The target was a bacterial acetyltransferase of the GNAT family.

Target sequence: MIPIELLPVCADDLDEMAGIFNYYVEHTLATYTETPVSVERFVSLMCFSPGYPAFVARDSDGALAGFGLLRPYSPIPAFDRTAELTCFLSKGNTGRGIGSAILQALESEAVELGIETIVATVSSLNEESLRFHLARGFVEQGRLVGIGSRNGRCFDVIYLQKTF

Starting binder sequence: NEEEYEEDDEFWLKVFERFLEKAKDVDKFDDDEKEELKADFFPVLYRYLLFLNRLGRDKMDEAIQELVEEIEKALD

Folding the sequences together gives this model.
């Protein structure tokens, strides 16, 4: 396991976090967004929600290796026990246990908040993310076929769920 | 826990400071750019207000309220 430090997200992390997200926007089909976004758009898209856990992972040099967050599944109180997950790793840091460490920290905080279910959505074009989630106890619960399009390619939105 | 509230308020204060800094240039925006900034700002504000409600707080932090008022004025 790579030596890394997990820290709660603070506002000073936002530029680097947006940088990781924008890398995937520019160089992969992993994101729904087709063009790089401003930090303001990034914050809006991530739906940072105070009181919900968000972590950065930094290596021994202090470089941002990844981040992950939970947000409410819905503002409607009936869904208060359900959170949605987003996680991104910087280039070259996949497959090194960093994503598992972030997820474990998020799950620990989720239990303390009374969250019982975590949901993630993944583009069918993002096979690495699908494998990541399935390997970590998420189960595919549904697939909305062909509802998205990115750069002229249709994709499905895959719904993944992990229950505690 | 007041320490946890203060850390969350600091995060949100800095987020709204970024929005205000961008909003200061709104006189250079076309209509689409202005609408994009609104489309980013109002959901962020909504999530902050939901957070306050969950804490039982009726009012924004004073510094954040001033920033939000300036941003809203610039976006009108």
């Amino acid at each position: 396991m790579i030596p890394i430090e997990l820290l709660p997200v603070c506002a000073d992390d936002l530029d680097e976090m947006a940088g990781i997200f924008n890398y995937y926007v520019e160089h992969t089909l992993a994101t729904y967004t087709e063009t790089p976004v401003s930090v303001e758009r990034f914050v809006s898209l991530m739906c940072f929600s105070p009181g919900y856990p968000a972590f950065v992972a930094r290596d021994s040099d202090g470089a941002l290796a990844g981040f992950g967050l939970l947000r409410p599944y819905s503002p409607i109180p009936a869904f208060d026990r359900t959170a949605e997950l987003t996680c991104f790793l910087s280039k070259g840091n996949t497959g090194r246990g960093i994503g598992s460490a972030i997820l474990q920290a998020l799950e620990s905080e989720a239990v303390e908040l009374g969250i019982e279910t975590i949901v993630a959505t993944v583009s069918s074009l993002n096979e690495e993310s699908l494998r990541f989630h399935l390997a970590r106890g998420f189960v595919e619960q549904g697939r909305l076929v062909g509802i998205g399009s990115r750069n002229g390619r249709c994709f499905d939105v895959i719904y993944l769920q992990k229950t505690f | 826990n007041e320490e946890e509230y203060e850390e969350d308020d600091e995060f949100w204060l800095k987020v709204f400071e970024r929005f205000l800094e961008k909003a200061k240039d709104v006189d250079k925006f076309d209509d689409d750019e202005k609408e994009e900034l609104k489309a980013d700002f109002f959901p962020v504000l909504y999530r902050y207000l939901l957070f306050l409600n969950r804490l039982g707080r009726d009012k924004m932090d004073e510094a954040i309220q001033e920033l939000v008022e300036e941003i809203e004025k610039a976006l009108d």

All structures and binding changes here were computed from predicted interfaces, and none was measured.

## Mutant 1

With F11Y, K14L, F19H and E36N, the binder was predicted to grip the target far more loosely than the starting design did. Binder F11 had nestled among target C10, A11, L14 and F48, while K14 formed a salt bridge with target D12. A hydroxyl in that largely nonpolar patch and the loss of the charge pair were both plausible costs, but the mutant could not be placed reliably enough to tell.

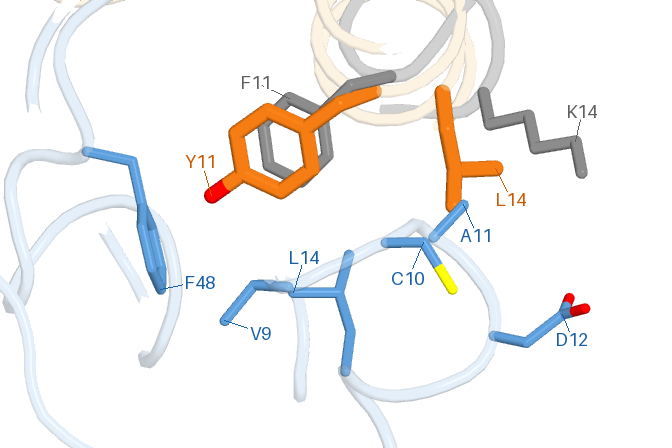
Binder F11Y and K14L near target C10, A11, D12, L14 and F48, with old side chains gray, new ones orange and target residues blue. The close-ups each come from a single predicted structure, whose polar contacts are dashed; the text goes by what most predictions agree on, which may be fewer bonds.

## Mutant 2

Once R47E was introduced, the modelled interaction weakened. From the binder's second helix, R47 had lain against target C47 and hydrogen-bonded to target S49. Glutamate only grazed target C47 and F48, and binder D40 lost its contact with target S44. A short, acidic side chain apparently covered this surface poorly.

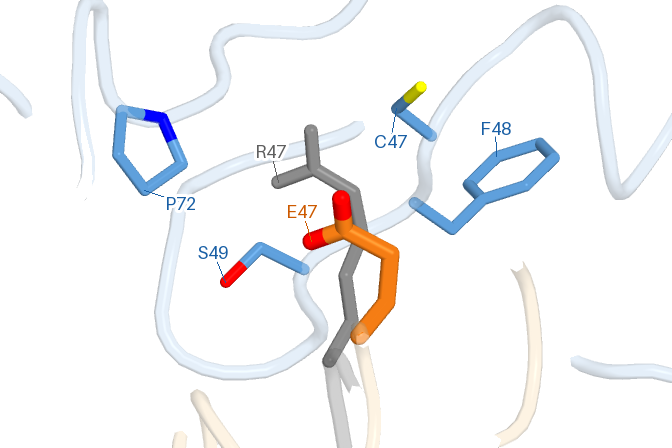
Binder R47E beside target C47, F48 and S49.

## Mutant 3

Incorporating R54A reduced predicted affinity. Binder R54, also on the second helix, had only brushed target Y52 and P72, yet with alanine the binding mode became uncertain. Such light contacts did not explain the loss, although the arginine's charge may have mattered on this acidic binder.

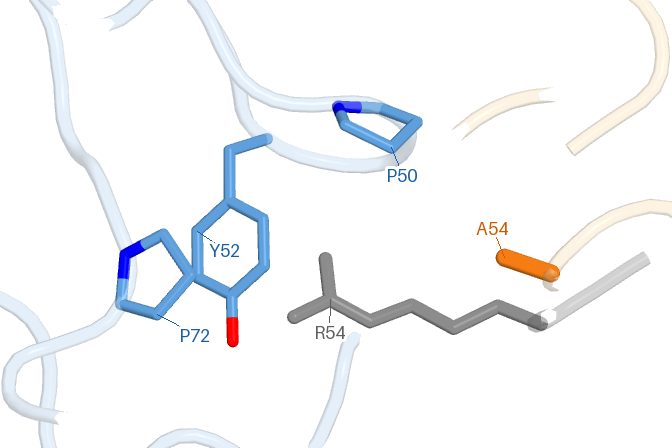
Binder R54A near target P50, Y52 and P72.

## Mutant 4

Together, R18M, K22L, A39D and D40Q probably left the binder holding the target much less tightly. Binder R18 had formed salt bridges with target D15 and E40, K22 with target E40, and D40 with target R41. All became neutral, while A39D added a charge near target S44. No dependable complex emerged, plausibly because so much charge pairing went at once.

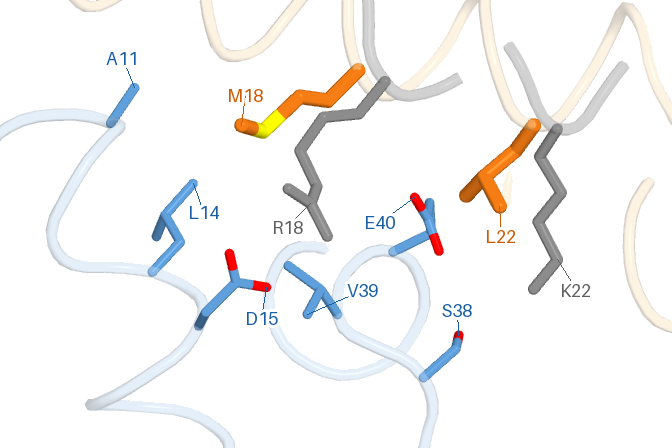
Binder R18M and K22L near target D15, S38, V39 and E40, with the mutant laid onto the earlier design's pose.

## Mutant 5

For R18Y alone, the prediction was that binding went down. The arginine, on the binder's first helix, had rested against target V39 while pairing with target D15 and E40. Tyrosine offered bulk but no positive charge, and the mutant's position was poorly defined. This suggested that the acidic patch needed a cation.

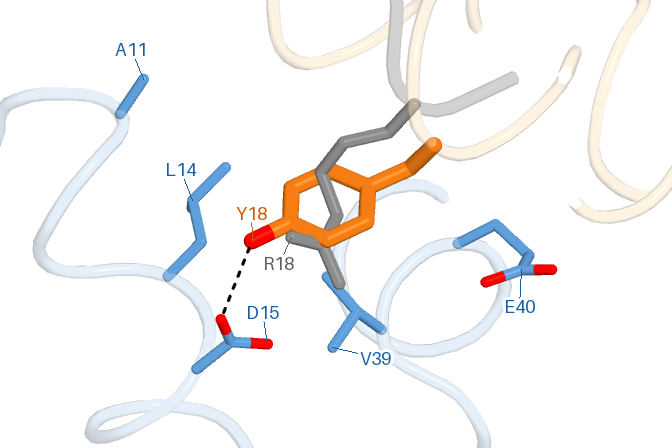
Binder R18Y near target D15, V39 and E40.

## Mutant 6

When F11L, V15S, D40E and R47Y entered the working design, still the starting sequence, predicted binding was greatly weakened. These replaced the binder's ring beside target F48, a valine near target L14 and V43, the aspartate paired with target R41, and the arginine bonded to target S49. Even the conservative swaps altered shape or reach, but without a trustworthy complex none could be singled out.

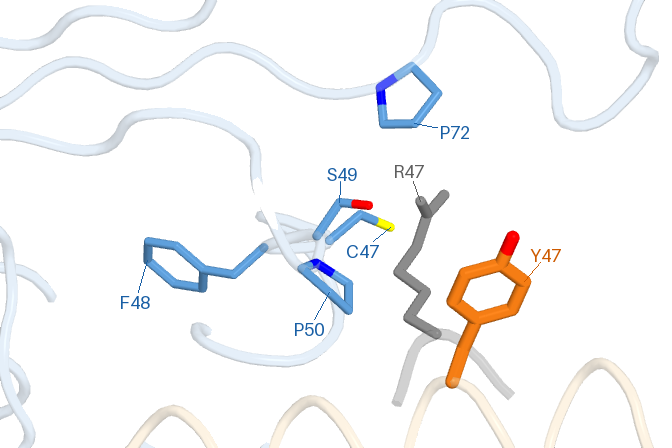
Binder R47Y beside target C47, F48, S49 and P50.

## Mutant 7

With F51G, the binder was expected to grip the target far more tightly than the working design did. Binder F51 had leaned on target P50, whereas glycine scarcely reached it. The gains came from neighbours: binder Y48 and L55 now met target P50, and R54 met target P72, although D40 lost touch with target S44.

Glycine usually costs helix stability, but here the ring had probably been holding the second helix away from the target's loop. F51G was carried forward.

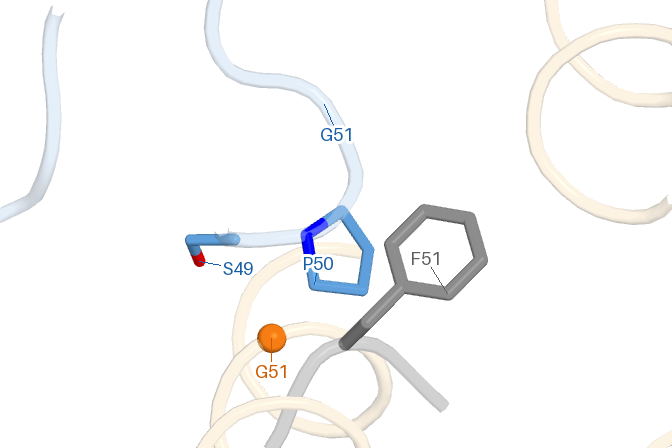
Binder F51G facing target S49, P50 and G51.

## Mutant 8

Once F11H, K14E, F19Q and Y46F were introduced, the predicted interaction weakened sharply. Binder F11, K14 and F19 had touched target F48, A11 and E40 respectively, while Y46 skimmed target P75. The mutant had no convincing placement. Making both phenylalanines polar and putting an acid near target D12 may each have hurt.

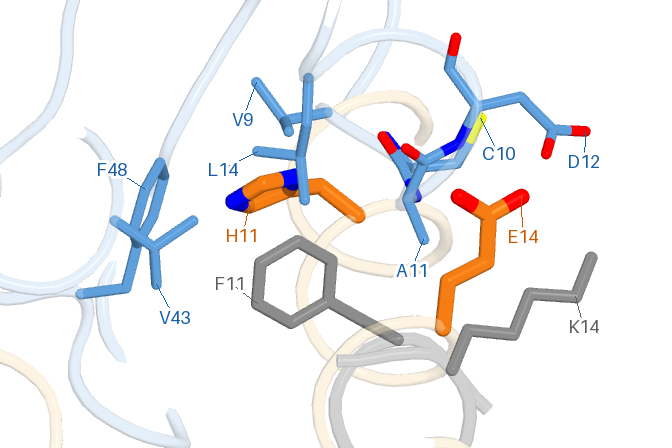
Binder F11H and K14E near target A11, D12, L14 and F48, with the mutant laid onto the earlier design's pose.

## Mutant 9

Incorporating F11L, R18Y, F19W and R47Q cut predicted affinity severely, and left the docking unresolved. R18Y, already unfavorable alone, again removed the salt bridges to target D15 and E40. The other mutations changed the binder's contacts with target F48, E40 and C47, and their share of the loss was unknown.

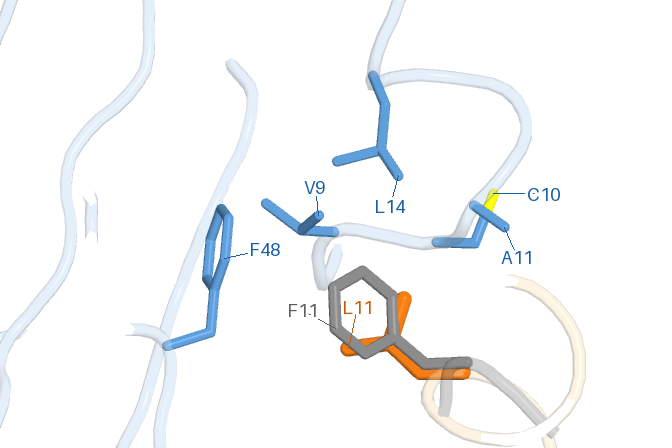
Binder F11L near target C10, A11, L14 and F48.

## Mutant 10

F19N, A39E, D40N and V44S probably left the binder much less firmly attached. Binder F19 had covered target E40, D40 had paired with target R41, and V44 had sat against target V43 and S44, with A39 at the fringe. The new contacts could not be established, but losing both nonpolar surface and a salt bridge offered a reasonable explanation.

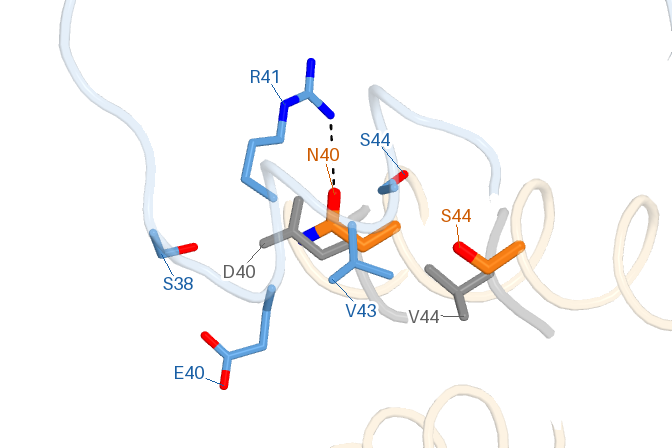
Binder D40N and V44S near target E40, R41, V43 and S44.

## Mutant 11

For K14T, D40Q, G51V and L52F, the computed result was a steep fall in binding. Glutamine could not replace binder D40's salt bridge to target R41, and threonine shortened the side chain facing target A11. Valine and phenylalanine added bulk near target P50, perhaps undoing the close approach that glycine had allowed. The complex was too uncertain to check this.

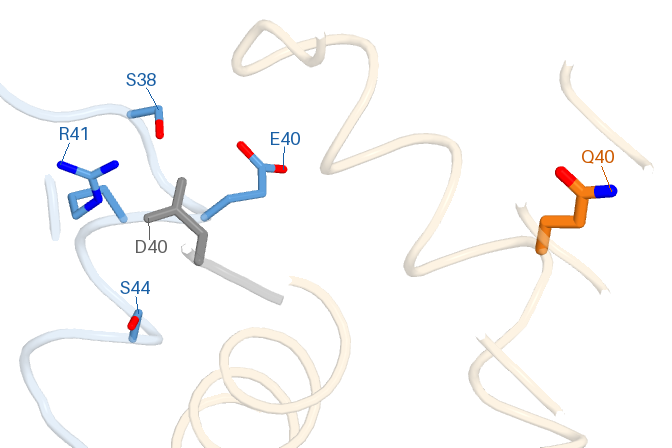
Binder D40Q near target E40, R41 and S44, with the mutant laid onto the earlier design's pose.

## Mutant 12

When E36Q, P43N, V44T and R47H were introduced into the working design, predicted binding improved. Binder P43 had hardly reached target S44, but asparagine hydrogen-bonded to both its side chain and its backbone. Binder D40 also bonded to that serine, while losing contact with target E40. Q36 settled against target R41, H47 kept the contact with target C47, and T44 touched the target more lightly than valine had.

The polar network around target S44 was a likely source of the gain, and removing a proline may have regularized the helix, though no mutation was isolated. All four were kept.

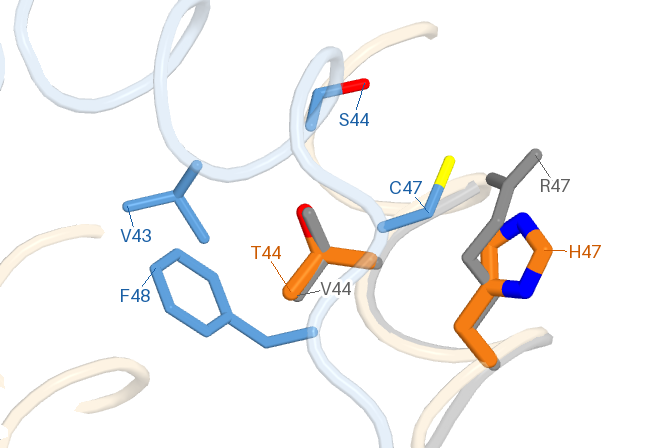
Binder R47H and V44T near target V43, S44, C47 and F48.

## Mutant 13

With W12F, the binder was predicted to hold the target about as tightly as the working design did. On the first helix, W12 had spanned target F48, S49 and P50. Phenylalanine retained the contacts with F48 and P50, and binder R54 picked up target Y52. The smaller ring seemed sufficient, but the mutation was not adopted here.

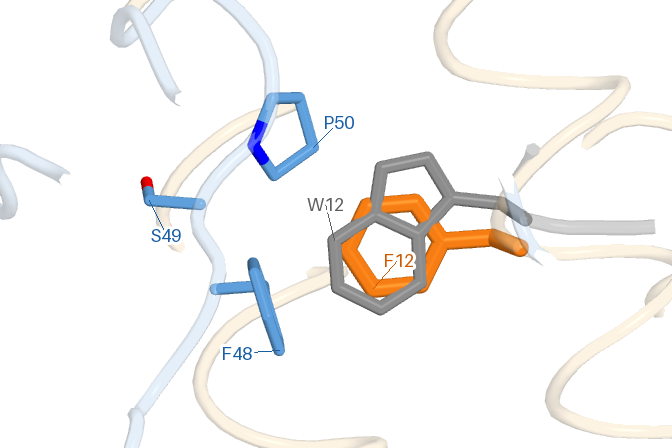
Binder W12F against target F48, S49 and P50.

## Mutant 14

Once F11V, Q36E, L37Y and L52Y were made, the modelled interaction weakened greatly. Binder V11 still touched target C10 and A11 but no longer reached target L14 or F48. Y37 lost leucine's contact with target E40, and binder L55 came off target P50.

There were gains too: E36 formed a salt bridge with target R41, and binder Y52 met target P50. These evidently did not compensate, and the underfilled patch around binder position 11 was a leading suspect.

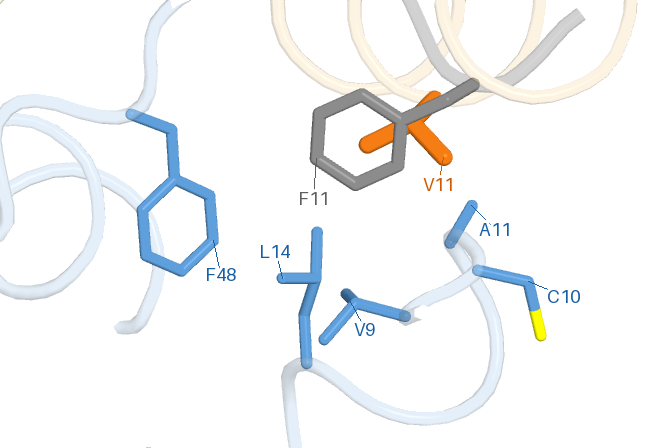
Binder F11V near target C10, A11, L14 and F48.

## Mutant 15

Incorporating D8A, W12F, L55M and A63E left predicted affinity about the same. Binder A8 stayed against target P50 but lost aspartate's hydrogen bond to the backbone of target G51. F12 and M55 largely preserved the old contacts around that proline, and E63 on the third helix had no stable target contact. New backbone hydrogen bonds from binder H47 and G51 to target S49 may have offset the loss. The working design was unchanged.

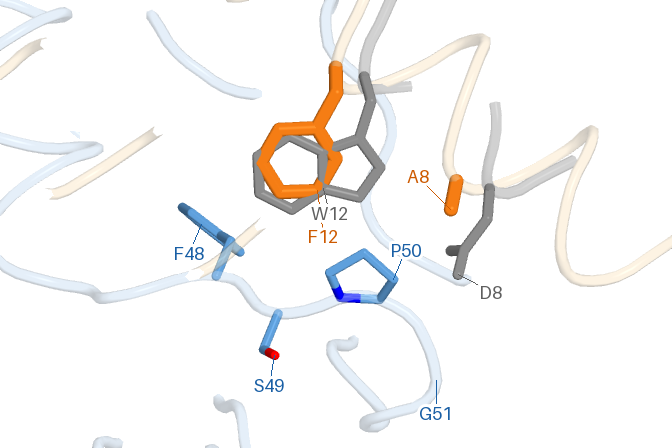
Binder W12F and D8A near target F48, S49, P50 and G51.

## Mutant 16

F19R, Y48I, G51M and R54T probably left the binder gripping far less tightly, with no well-defined arrangement on the target. Binder F19 had touched target E40, Y48 had lain against target P50, and R54 had reached target P72 and the backbone of S74. Shortening R54 had hurt before, and methionine refilled the space opened at binder position 51, so either could have contributed.

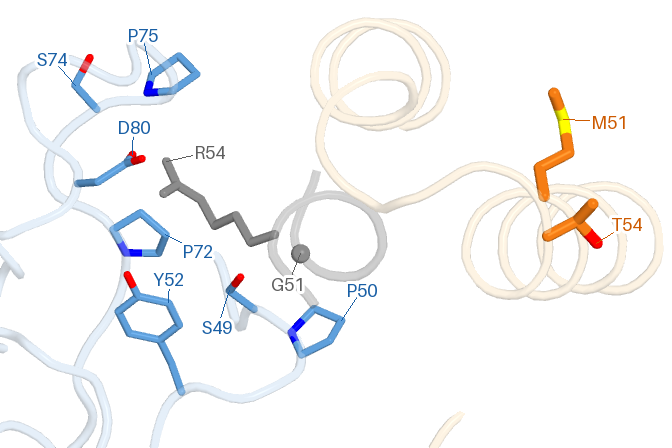
Binder R54T and G51M near target P50, P72 and S74, with the mutant laid onto the earlier design's pose.

## Mutant 17

For E7R, W12F, L55M and E62P, the prediction was that binding went up. Binder E7 had made no lasting contact, whereas arginine reached target P8. F12 and M55 kept the contacts around target P50, and P62, like the glutamate before it, stayed off the interface. Binder F11 also gained target V9, Y46 met target P75, and the H47 backbone bonded to target S49.

Since W12F and L55M had appeared in a neutral mutant, E7R was an attractive explanation, but it was never tested alone. All four were carried forward.

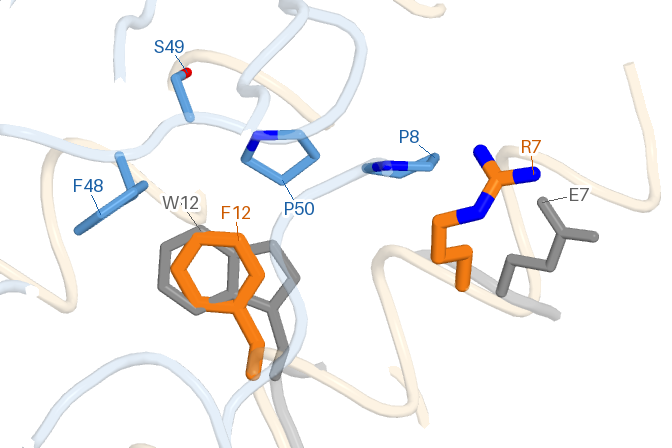
Binder W12F and E7R near target P8, F48, S49 and P50.

## Mutant 18

When K14Y, V15T, F19K and Q36H were introduced, predicted binding was much weakened. Binder Y14 added contact with target L14, T15 met target V43, and K19 hydrogen-bonded to the backbone of target E40, while H36 lost glutamine's contact with target R41. These changes did not readily explain so large a drop, though replacing the F19 ring may have cost packing.

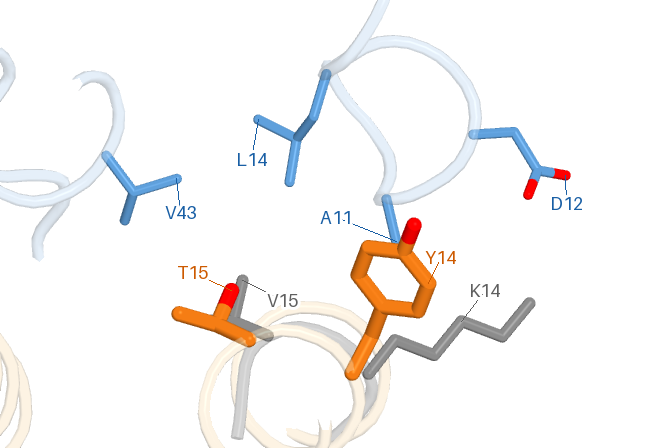
Binder K14Y and V15T near target A11, D12, L14 and V43.

## Mutant 19

With E4K, the binder was expected to grip the target about as tightly as the working design did. Binder E4 had sat close to the like charge of target E109. Lysine removed that pairing but only skirted target G51, E109 and L113. Charge at this probably exposed edge seemed to matter little, and E4 was retained.

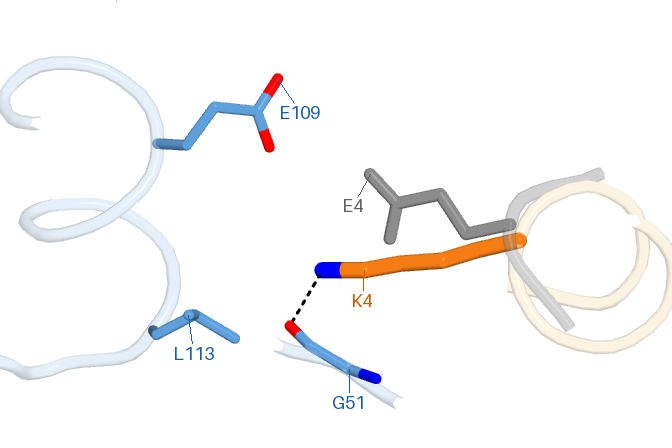
Binder E4K near target G51, E109 and L113.

## The final design

The best design was mutant 17, predicted to bind far better than the start. It carried E7R, W12F, E36Q, P43N, V44T, R47H, F51G, L55M and E62P.

Final binder sequence: NEEEYERDDEFFLKVFERFLEKAKDVDKFDDDEKEQLKADFFNTLYHYLLGLNRMGRDKMDPAIQELVEEIEKALD

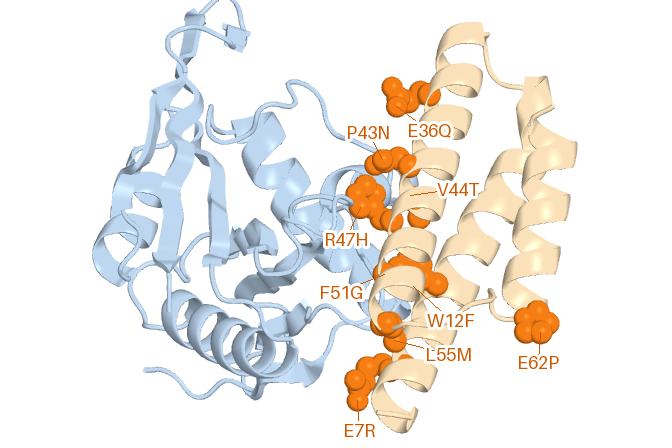
The final complex, with the target pale blue, the binder pale orange and side chains that differ from the start as orange spheres.

## What this target wants

The predictions favored a close fit around the target's F48–P50 loop. Glycine at binder position 51 gave the only large gain from a single mutation, apparently letting Y48 and L55 or M55 close around target P50. On the first helix, either tryptophan or phenylalanine served at position 12, while F11 covered the patch formed by target A11, L14 and F48.

The predictions also favored matched polar groups: binder R18 and K22 against the acidic patch of target D15 and E40, binder D40 against target R41, and N43 hydrogen-bonding to target S44. Arginine was preferred to alanine at binder position 54, and arginine or histidine suited position 47.

They argued against bulk at binder position 51, an acid at 47 and loss of the positive charge at 18. Every mutant replacing binder F11, F19 or D40 also had much weaker predicted binding, though always alongside other mutations, so those residues looked worth keeping without their individual importance being established.